# Antibody Fv replacements against a bacterial DUF4258 domain-containing protein

The target was a bacterial DUF4258 domain-containing protein.

Target sequence: MTGGDALDEFAFSRHAREEIQRRNIAESEVVAVLRQPEQVVPGHGGLQVYQSRIPVQGKQFLLRLVVNDAVDPAVVVTVYRTSKIDKYWRSE

Starting Fv, numbered sequentially along each chain: VH: QVQLVQSGAEVRKPGASVKVSCKASGDISTSLFLSWVRQAPGQGLEWMGSIVLVFGLTAYAQKFQGRVTITADESTSTAYMELSSLRSEDTAIYYCARESFRRKRFGSWGKGTLVTVSS VL: DIQMTQSPSTLSASIGDRVTITCRASEGIGNYLAWYQQKPGKAPKLLIYKTSNLASGAPSRFSGSGSGTDFTLTISSLQPDDFATYYCQQDYNLASTFGGGTKLEIK

Co-folded model of the target and the binder:
């Protein structure tokens, strides 16, 4: 759970920026998920994952942003997309 | 503690262009959304467009599409707004504002830049 | 772009009055609505965000409510410092449009 005005800020790690380019992920979709994630779920090591379903060439993927929100500003640690939506999607 | 410092007032003739700058100070370079909002005399606030500095990613209001260009220099944490084909109704104060990612609000505003368009 | 319709455009009121200003969105915006106060010659100041959260430094007499398309700003007991123009703003998408404003004047 995130809260407070001090935690509204995000930074992107060098690794996350490199992964966006390397994986050919649209920057506009990264921004959209960060602003308005469909879900925020727990990740490994106490990290949070901001995730949304996105269409890529007619196929649905899950865009996942791994966020460390235990620091200020919060840091997007890495970004990836996966076709294995059911593996990560929180049903309720 | 983000402070937004805008360039000084401008006077232009109809048909010209104007470019206004907004420098953000503090610890901001990778997460900063900057937006441009104008206010003509006696009128309301009008969103013009926004930029995500780290990506150079822009969005523009339909009204200004084709006349407004927003750019940024990440190394100096400075955004620019250029408005072309100026008309007298473009006379306004032009504000830059910082947008919060998760709260989706403008918490920090520049002091504004007066642009006067007159013959 | 989402159209924000704000009413009234001008409101006259006395110190101590309860004041209500409304804002209506052309489509659903969830709770992504902010209120700003602006005094002449000054940049707008954030008053309320996400419909009902009071911004740091804003007086507790200000409150916001609503959801979807219909929102209100309420001042429970008007003070001299509250005579200003108030704007709503949707922040649901990147095209963060504003209402037309409500000028609050002393009666």
């Amino acid at each position: 759970m995130t809260g407070g005005d001090a935690l509204d800020e995000f930074a992107f790690s060098r690794h996350a920026r490199e992964e966006i380019q390397r994986r050919n992920i649209a920057e506009s979709e990264v921004v959209a998920v960060l602003r308005q994630p469909e879900q925020v779920v727990p990740g490994h090591g106490g990290l949070q994952v901001y995730q949304s379903r996105i269409p890529v060439q007619g196929k649905q993927f899950l865009l996942r942003l791994v966020v460390n929100d235990a620091v200020d500003p919060a840091v997007v640690v890495t970004v990836y997309r996966t076709s294995k939506i059911d593996k990560y999607w929180r049903s309720e | 503690q983000v402070q937004l410092v805008q360039s000084g007032a401008e006077v232009r003739k109809p048909g010209a262009s104007v470019k206004v700058s907004c420098k953000a100070s503090g610890d901001i370079s990778t997460s900063l959304f900057l937006s441009w909002v104008r206010q003509a005399p006696g009128q309301g606030l009008e969103w013009m467009g926004s930029i995500v500095l780290v990506f150079g990613l822009t969005a523009y209001a339909q009204k200004f599409q084709g006349r407004v260009t927003i750019t940024a220099d990440e190394s100096t944490s400075t955004a620019y707004m250029e408005l072309s084909s100026l008309r007298s109704e473009d006379t306004a104060i032009y504000y830059c504002a910082r947008e919060s990612f998760r709260r989706k609000r403008f918490g920090s505003w520049g002091k504004g830049t007066l642009v006067t368009v007159s013959s | 772009d989402i159209q924000m319709t704000q009413s009234p455009s001008t409101l006259s009121a006395s110190i101590g009055d309860r004041v209500t200003i409304t804002c209506r969105a052309s489509e659903g915006i969830g709770n992504y609505l902010a209120w700003y106060q602006q005094k002449p010659g000054k940049a707008p100041k954030l008053l309320i965000y996400k419909t009902s959260n009071l911004a740091s430094g804003a007086p507790s007499r200000f409150s916001g409510s609503g959801s979807g398309t219909d929102f209100t700003l309420t001042i429970s007991s008007l003070q001299p410092d509250d005579f200003a123009t108030y704007y709503c703003q949707q922040d649901y998408n990147l095209a963060s449009t504003f209402g037309g404003g409500t000028k609050l004047e002393i009666k």

All structures and binding effects described here were predicted by computation, and none were measured.

## 1. VL Tyr32Arg

VL Tyr32, in CDR-L1, only grazed target Gln36. Replacing it with arginine was expected to leave affinity essentially unchanged, so the parent sequence stayed. Arg32 packed on Gln36, but small gains and losses elsewhere may have cancelled out.

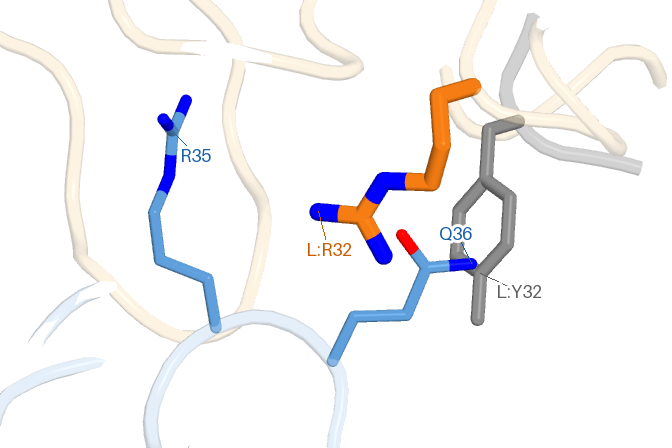
VL Tyr32Arg near target Arg35 and Gln36, with the old side chain gray, the new one orange and target residues blue. Here and below, any dashes link polar atoms that lie close in one sampled model; the description keeps to bonds found in a majority of the models.

## 2. VH Phe33Ile

VH Phe33, in CDR-H1, packed against target Arg35. Isoleucine was expected to enhance affinity, and this mutant became the parent sequence. Ile33 kept that contact, while VH Val54 and Phe55 gained packing on target Phe12 and Val30, respectively. The smaller side chain perhaps let neighboring CDR-H2 settle closer.

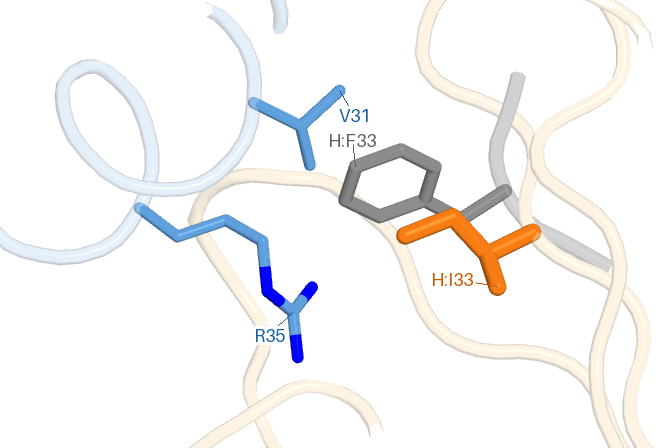
VH Phe33Ile with target Val31 and Arg35.

## 3. VH Phe101Tyr/Lys104Ile

In CDR-H3, VH Phe101 packed on target Phe10, Phe12, Leu34 and Arg35, while VH Lys104 lay against Arg35 and hydrogen-bonded to Gln36. The pair was expected to reduce affinity and was dropped. Tyr101 lost Phe12 and a backbone hydrogen bond to Arg35, and Ile104 made no stable contact. Either a hydroxyl in a greasy site or the loss of lysine's reach could have been responsible.

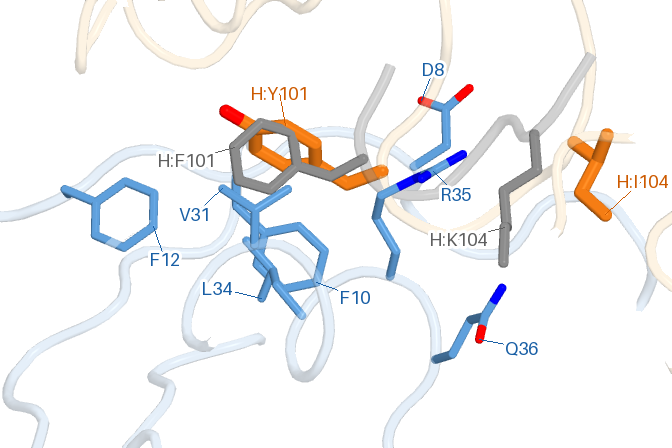
VH Phe101Tyr/Lys104Ile with target Phe10, Phe12, Leu34, Arg35 and Gln36.

## 4. VH Ser100Phe

The backbone of VH Ser100 hydrogen-bonded to target Arg35. With phenylalanine here, predicted affinity fell, and the parent sequence was kept. The ring packed on target Asp8 and Glu9, but the hydrogen bond disappeared, as did the salt bridge from VH Arg103 to Asp8. Its bulk probably disturbed the loop.

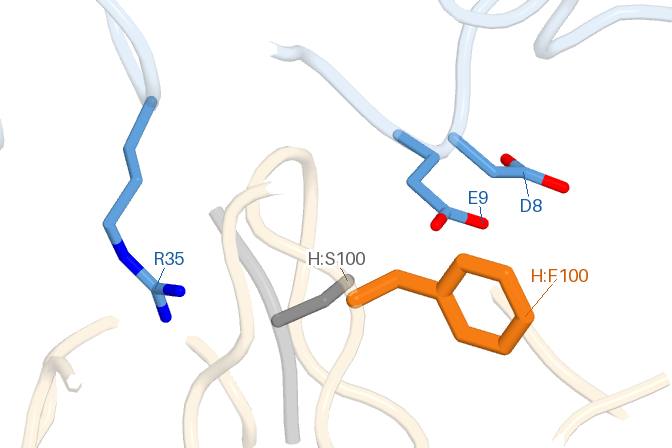
VH Ser100Phe with target Asp8, Glu9 and Arg35.

## 5. VH Phe101Thr and VL Tyr92Met

VH Phe101 covered the hydrophobic patch around target Phe10, and VL Tyr92, in CDR-L3, rested on target Gln36. This mutant was expected to reduce affinity sharply and was discarded. The pose shifted, and Thr101 touched only Arg35, whereas Met92 still packed on Gln36 and added a backbone hydrogen bond. Uncovering the patch was the likelier cause, though neither replacement was tested alone.

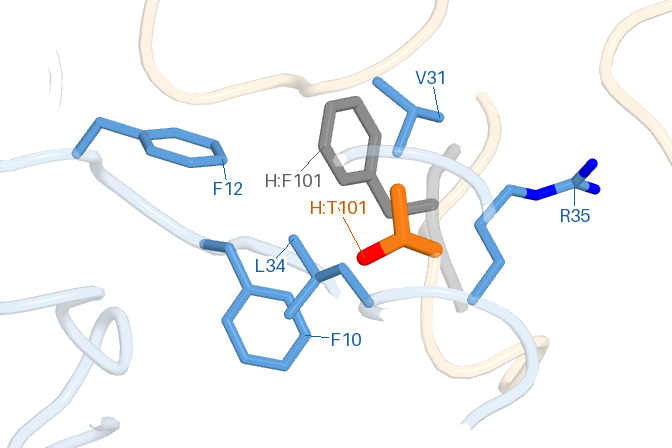
VH Phe101Thr with target Phe10, Phe12, Val31, Leu34 and Arg35.

## 6. VH Thr30Ile/Ser100Arg

VH Thr30, in CDR-H1, hydrogen-bonded to the backbone of target Phe10, and VH Ser100 made its backbone bond to target Arg35. A large loss of affinity was expected, so neither replacement was kept. Both bonds vanished, although Arg100 formed salt bridges with target Asp8 and Glu9. Together with Ser100Phe, this suggested that position 100 tolerated bulk poorly even with a complementary charge, but Ile30 may have contributed.

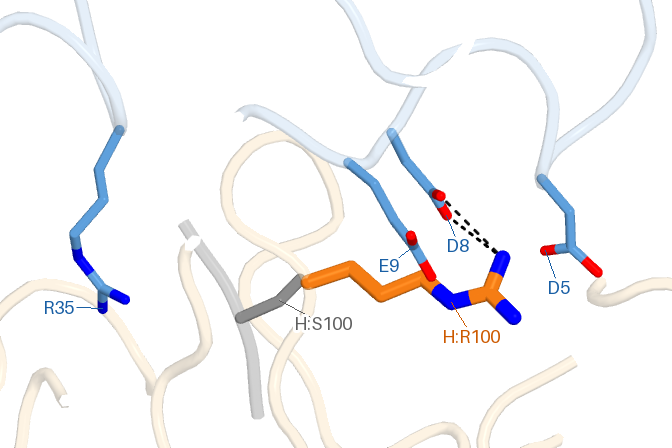
VH Ser100Arg with target Asp5, Asp8, Glu9 and Arg35.

## 7. VH Phe55His

VH Phe55, in CDR-H2, nestled among target Phe12, Ile20, Glu27, Val30 and Val31. Histidine was expected to reduce affinity greatly and was not retained. The mutant could not be placed reliably on the target, so its contacts were unknown. A smaller, polar ring was presumably a poor match for this largely hydrophobic pocket.

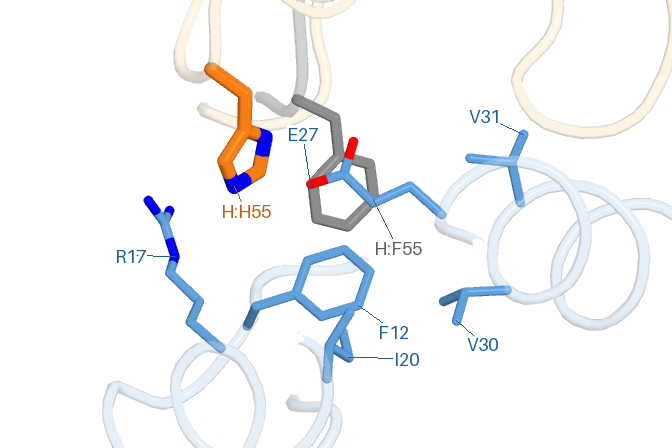
VH Phe55His, overlaid on the parent's pose, with target Phe12, Ile20, Glu27, Val30 and Val31.

## 8. VH Lys104Arg

VH Lys104 hydrogen-bonded to target Gln36 and packed on Arg35 despite their like charges. The change to arginine was expected to enhance affinity and entered the parent sequence. Arg104 preserved those contacts and added a hydrogen bond to the Arg35 backbone, while VH Phe101 and Arg103 gained backbone bonds to target Glu9 and Asp8, respectively. The guanidinium group, with its extra donors, may have steadied CDR-H3.

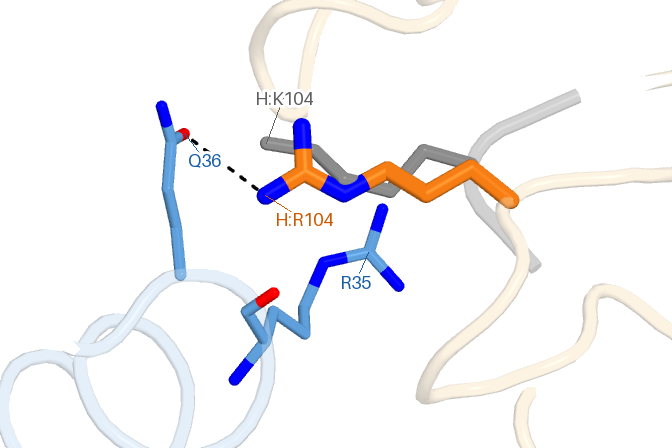
VH Lys104Arg with target Arg35 and Gln36.

## 9. VH Phe55Arg/Leu57Tyr

VH Phe55 filled its pocket, and nearby VH Leu57 lay on target Ser28 and Val31 in a helix. Predicted affinity dropped steeply, leaving the parent sequence in place. Again no trustworthy pose emerged. Burying a charge at position 55 was probably costly even beside target Glu27, although the effect of Tyr57 could not be separated.

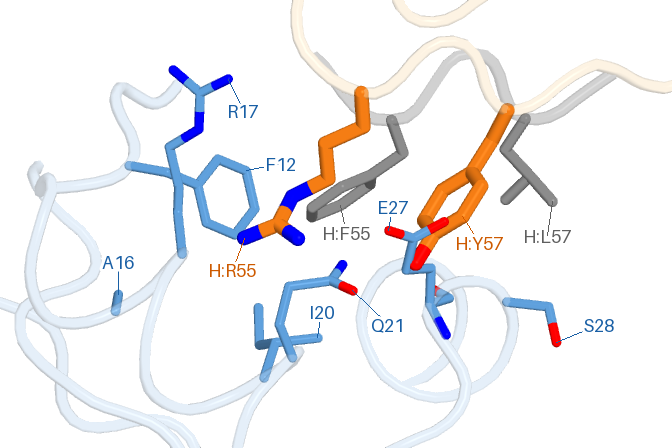
VH Phe55Arg/Leu57Tyr, overlaid on the parent's pose, with target Phe12, Ile20, Glu27 and Ser28.

## 10. VH Ser31Gly

VH Ser31, in CDR-H1, formed a backbone-to-backbone hydrogen bond with Phe10 in a target strand. Glycine was expected to reduce affinity, so serine stayed. That bond survived, but the recently gained CDR-H3 bonds to target Asp8 and Glu9 did not. Added flexibility may have loosened the fit, though the local contacts offered no clear explanation.

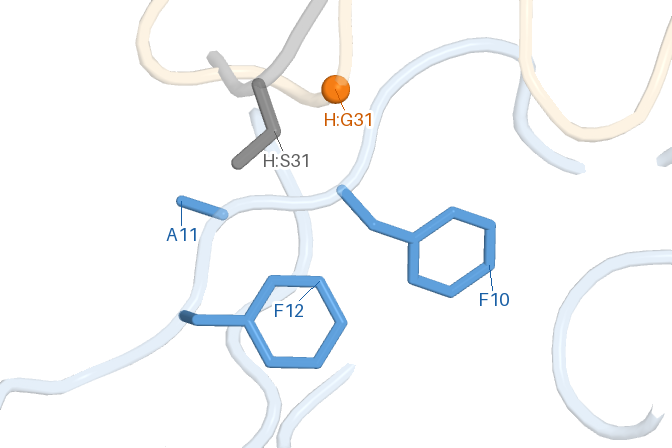
VH Ser31Gly with target Phe10, Ala11 and Phe12.

## 11. VH Phe101Glu and VL Ser56Tyr

VH Phe101 now packed on target Phe10, Val31, Leu34 and Arg35, with a backbone bond to Glu9. VL Ser56, in CDR-L2, had no lasting contact. The combination was expected to reduce affinity severely and was set aside. Glu101 merely brushed target Asp8 and Phe10, and Tyr56 made no stable contact either. The likely problem was a carboxylate facing a hydrophobic patch bordered by acids.

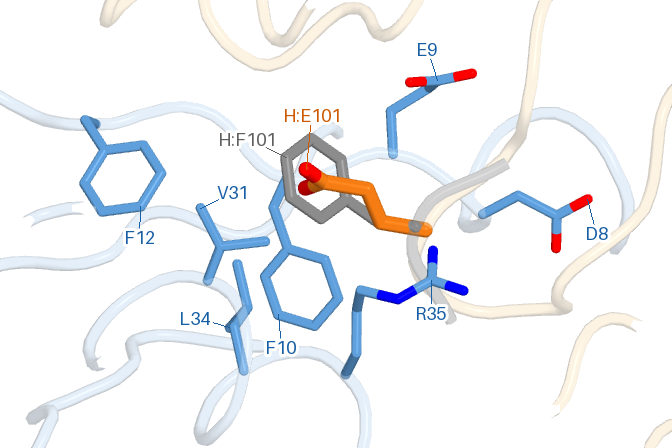
VH Phe101Glu with target Asp8, Glu9, Phe10, Val31, Leu34 and Arg35.

## 12. VH Phe101Leu

Leucine alone replaced VH Phe101 on the same patch. Lower affinity was expected, and phenylalanine remained. Leu101 packed on target Phe12 and Val31 but gave up Phe10 and Leu34, and the salt bridge from VH Glu99 to target Arg35 broke. Hydrophobicity was apparently insufficient without the broad, flat ring.

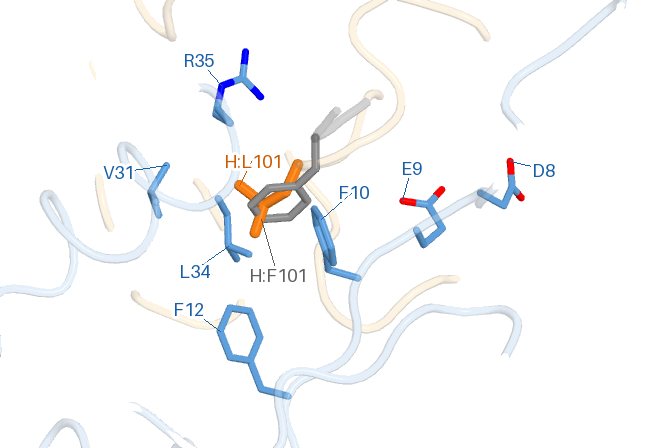
VH Phe101Leu with target Phe10, Phe12, Val31, Leu34 and Arg35.

## 13. VH Val54Ile/Phe101Leu

VH Val54, in CDR-H2, packed on target Phe12 and Arg17, while VH Phe101 spanned Phe10 to Leu34. This pair was expected to reduce affinity and was not carried forward. Ile54 added a backbone hydrogen bond to Arg17, and Leu101 reached Phe10 but still missed Leu34. Since Leu101 was unfavorable alone, the simplest reading was that Ile54 failed to compensate.

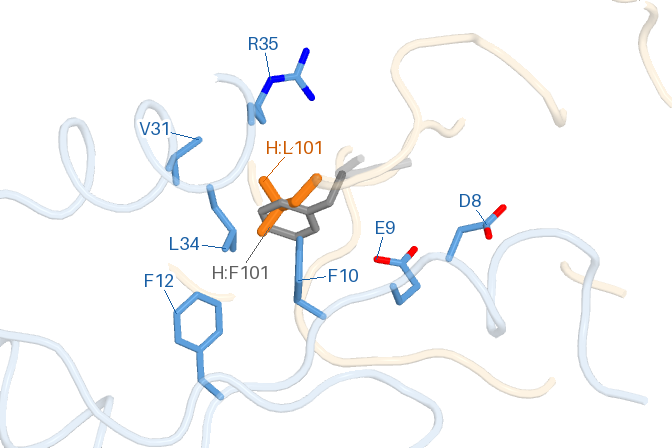
VH Phe101Leu with target Phe10, Phe12, Val31, Leu34 and Arg35.

## 14. VL Tyr32Arg/Ser96Leu

VL Tyr32 by now packed on target Gln36, and VL Ser96, in CDR-L3, had no persistent target contact. Together the replacements were expected to enhance affinity, and both joined the parent sequence. The contacts did not explain why: Arg32 only skimmed Gln36, Leu96 stayed clear of the target, and some VH contacts were lost. The earlier neutrality of Tyr32Arg hinted that Leu96 helped, perhaps through packing within the Fv, but that comparison involved a different parent.

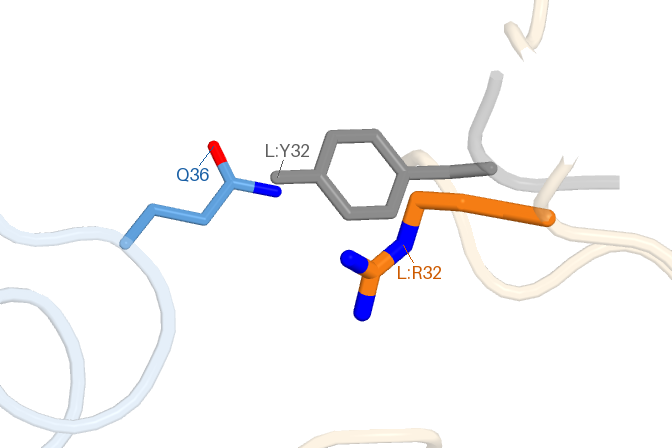
VL Tyr32Arg with target Gln36.

## 15. VH Arg102Asp

VH Arg102, in CDR-H3, packed on target Asp8, Phe10 and Arg35, and hydrogen-bonded to Asp8 and the backbones of Leu34 and Arg35. Aspartate was expected to reduce affinity drastically, so arginine stayed. Asp102 retained packing on Phe10 and Arg35 but none of the hydrogen bonds, and VH Ser100 and Arg103 lost their bonds to Asp8. A short acid could not donate to backbone carbonyls and was probably repelled by Asp8.

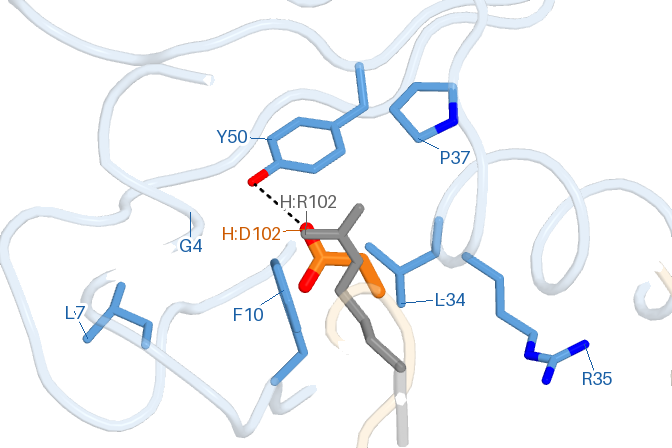
VH Arg102Asp with target Leu7, Phe10, Leu34, Arg35 and Tyr50.

## 16. VH Thr30Ile/Phe106Leu

VH Thr30 now packed on target Glu9 and Pro73, while VH Phe106, in CDR-H3, made no regular target contact. Little change in affinity was expected, and the parent sequence stood. Ile30 kept the same partners and Leu106 gained none. This apparent tolerance of Ile30 pointed further toward Arg100 as the problem in mutant 6.

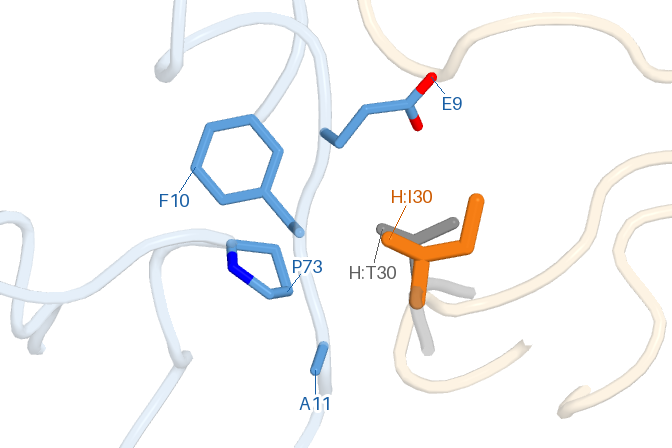
VH Thr30Ile with target Glu9, Phe10, Ala11 and Pro73.

## The final design and what the target favored

The best design carried VH Phe33Ile/Lys104Arg and VL Tyr32Arg/Ser96Leu. It had a confidently modelled interface and far higher predicted affinity than the starting Fv.

Final sequence: VH: QVQLVQSGAEVRKPGASVKVSCKASGDISTSLILSWVRQAPGQGLEWMGSIVLVFGLTAYAQKFQGRVTITADESTSTAYMELSSLRSEDTAIYYCARESFRRRRFGSWGKGTLVTVSS VL: DIQMTQSPSTLSASIGDRVTITCRASEGIGNRLAWYQQKPGKAPKLLIYKTSNLASGAPSRFSGSGSGTDFTLTISSLQPDDFATYYCQQDYNLALTFGGGTKLEIK

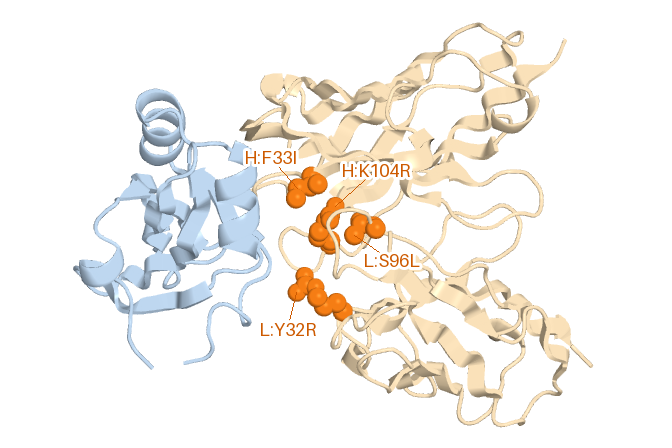
The final complex, with the target pale blue, the Fv pale orange and side chains that differ from the start as orange spheres.

The predictions favored two phenylalanine anchors: VH Phe55 among target Phe12, Ile20, Glu27 and Val31, and VH Phe101 across target Phe10, Phe12, Val31, Leu34 and Arg35. Around them, they favored a basic CDR-H3, with VH Arg102 bonding to the target backbone and Arg104 lying against target Arg35. VH Arg98, Arg103 and Arg105 paired with target Glu9, Asp5 and Asp8, respectively, and VH Glu74 and Glu99 with target Arg17 and Arg35, although these residues were never varied.

Serine was preferred at VH 31 and 100, and isoleucine over phenylalanine at VH 33. VL Arg32 and Leu96 were favored as a pair. The predictions argued against smaller, polar or charged replacements for either anchor, bulk at VH 100, glycine at VH 31 and an acid at VH 102.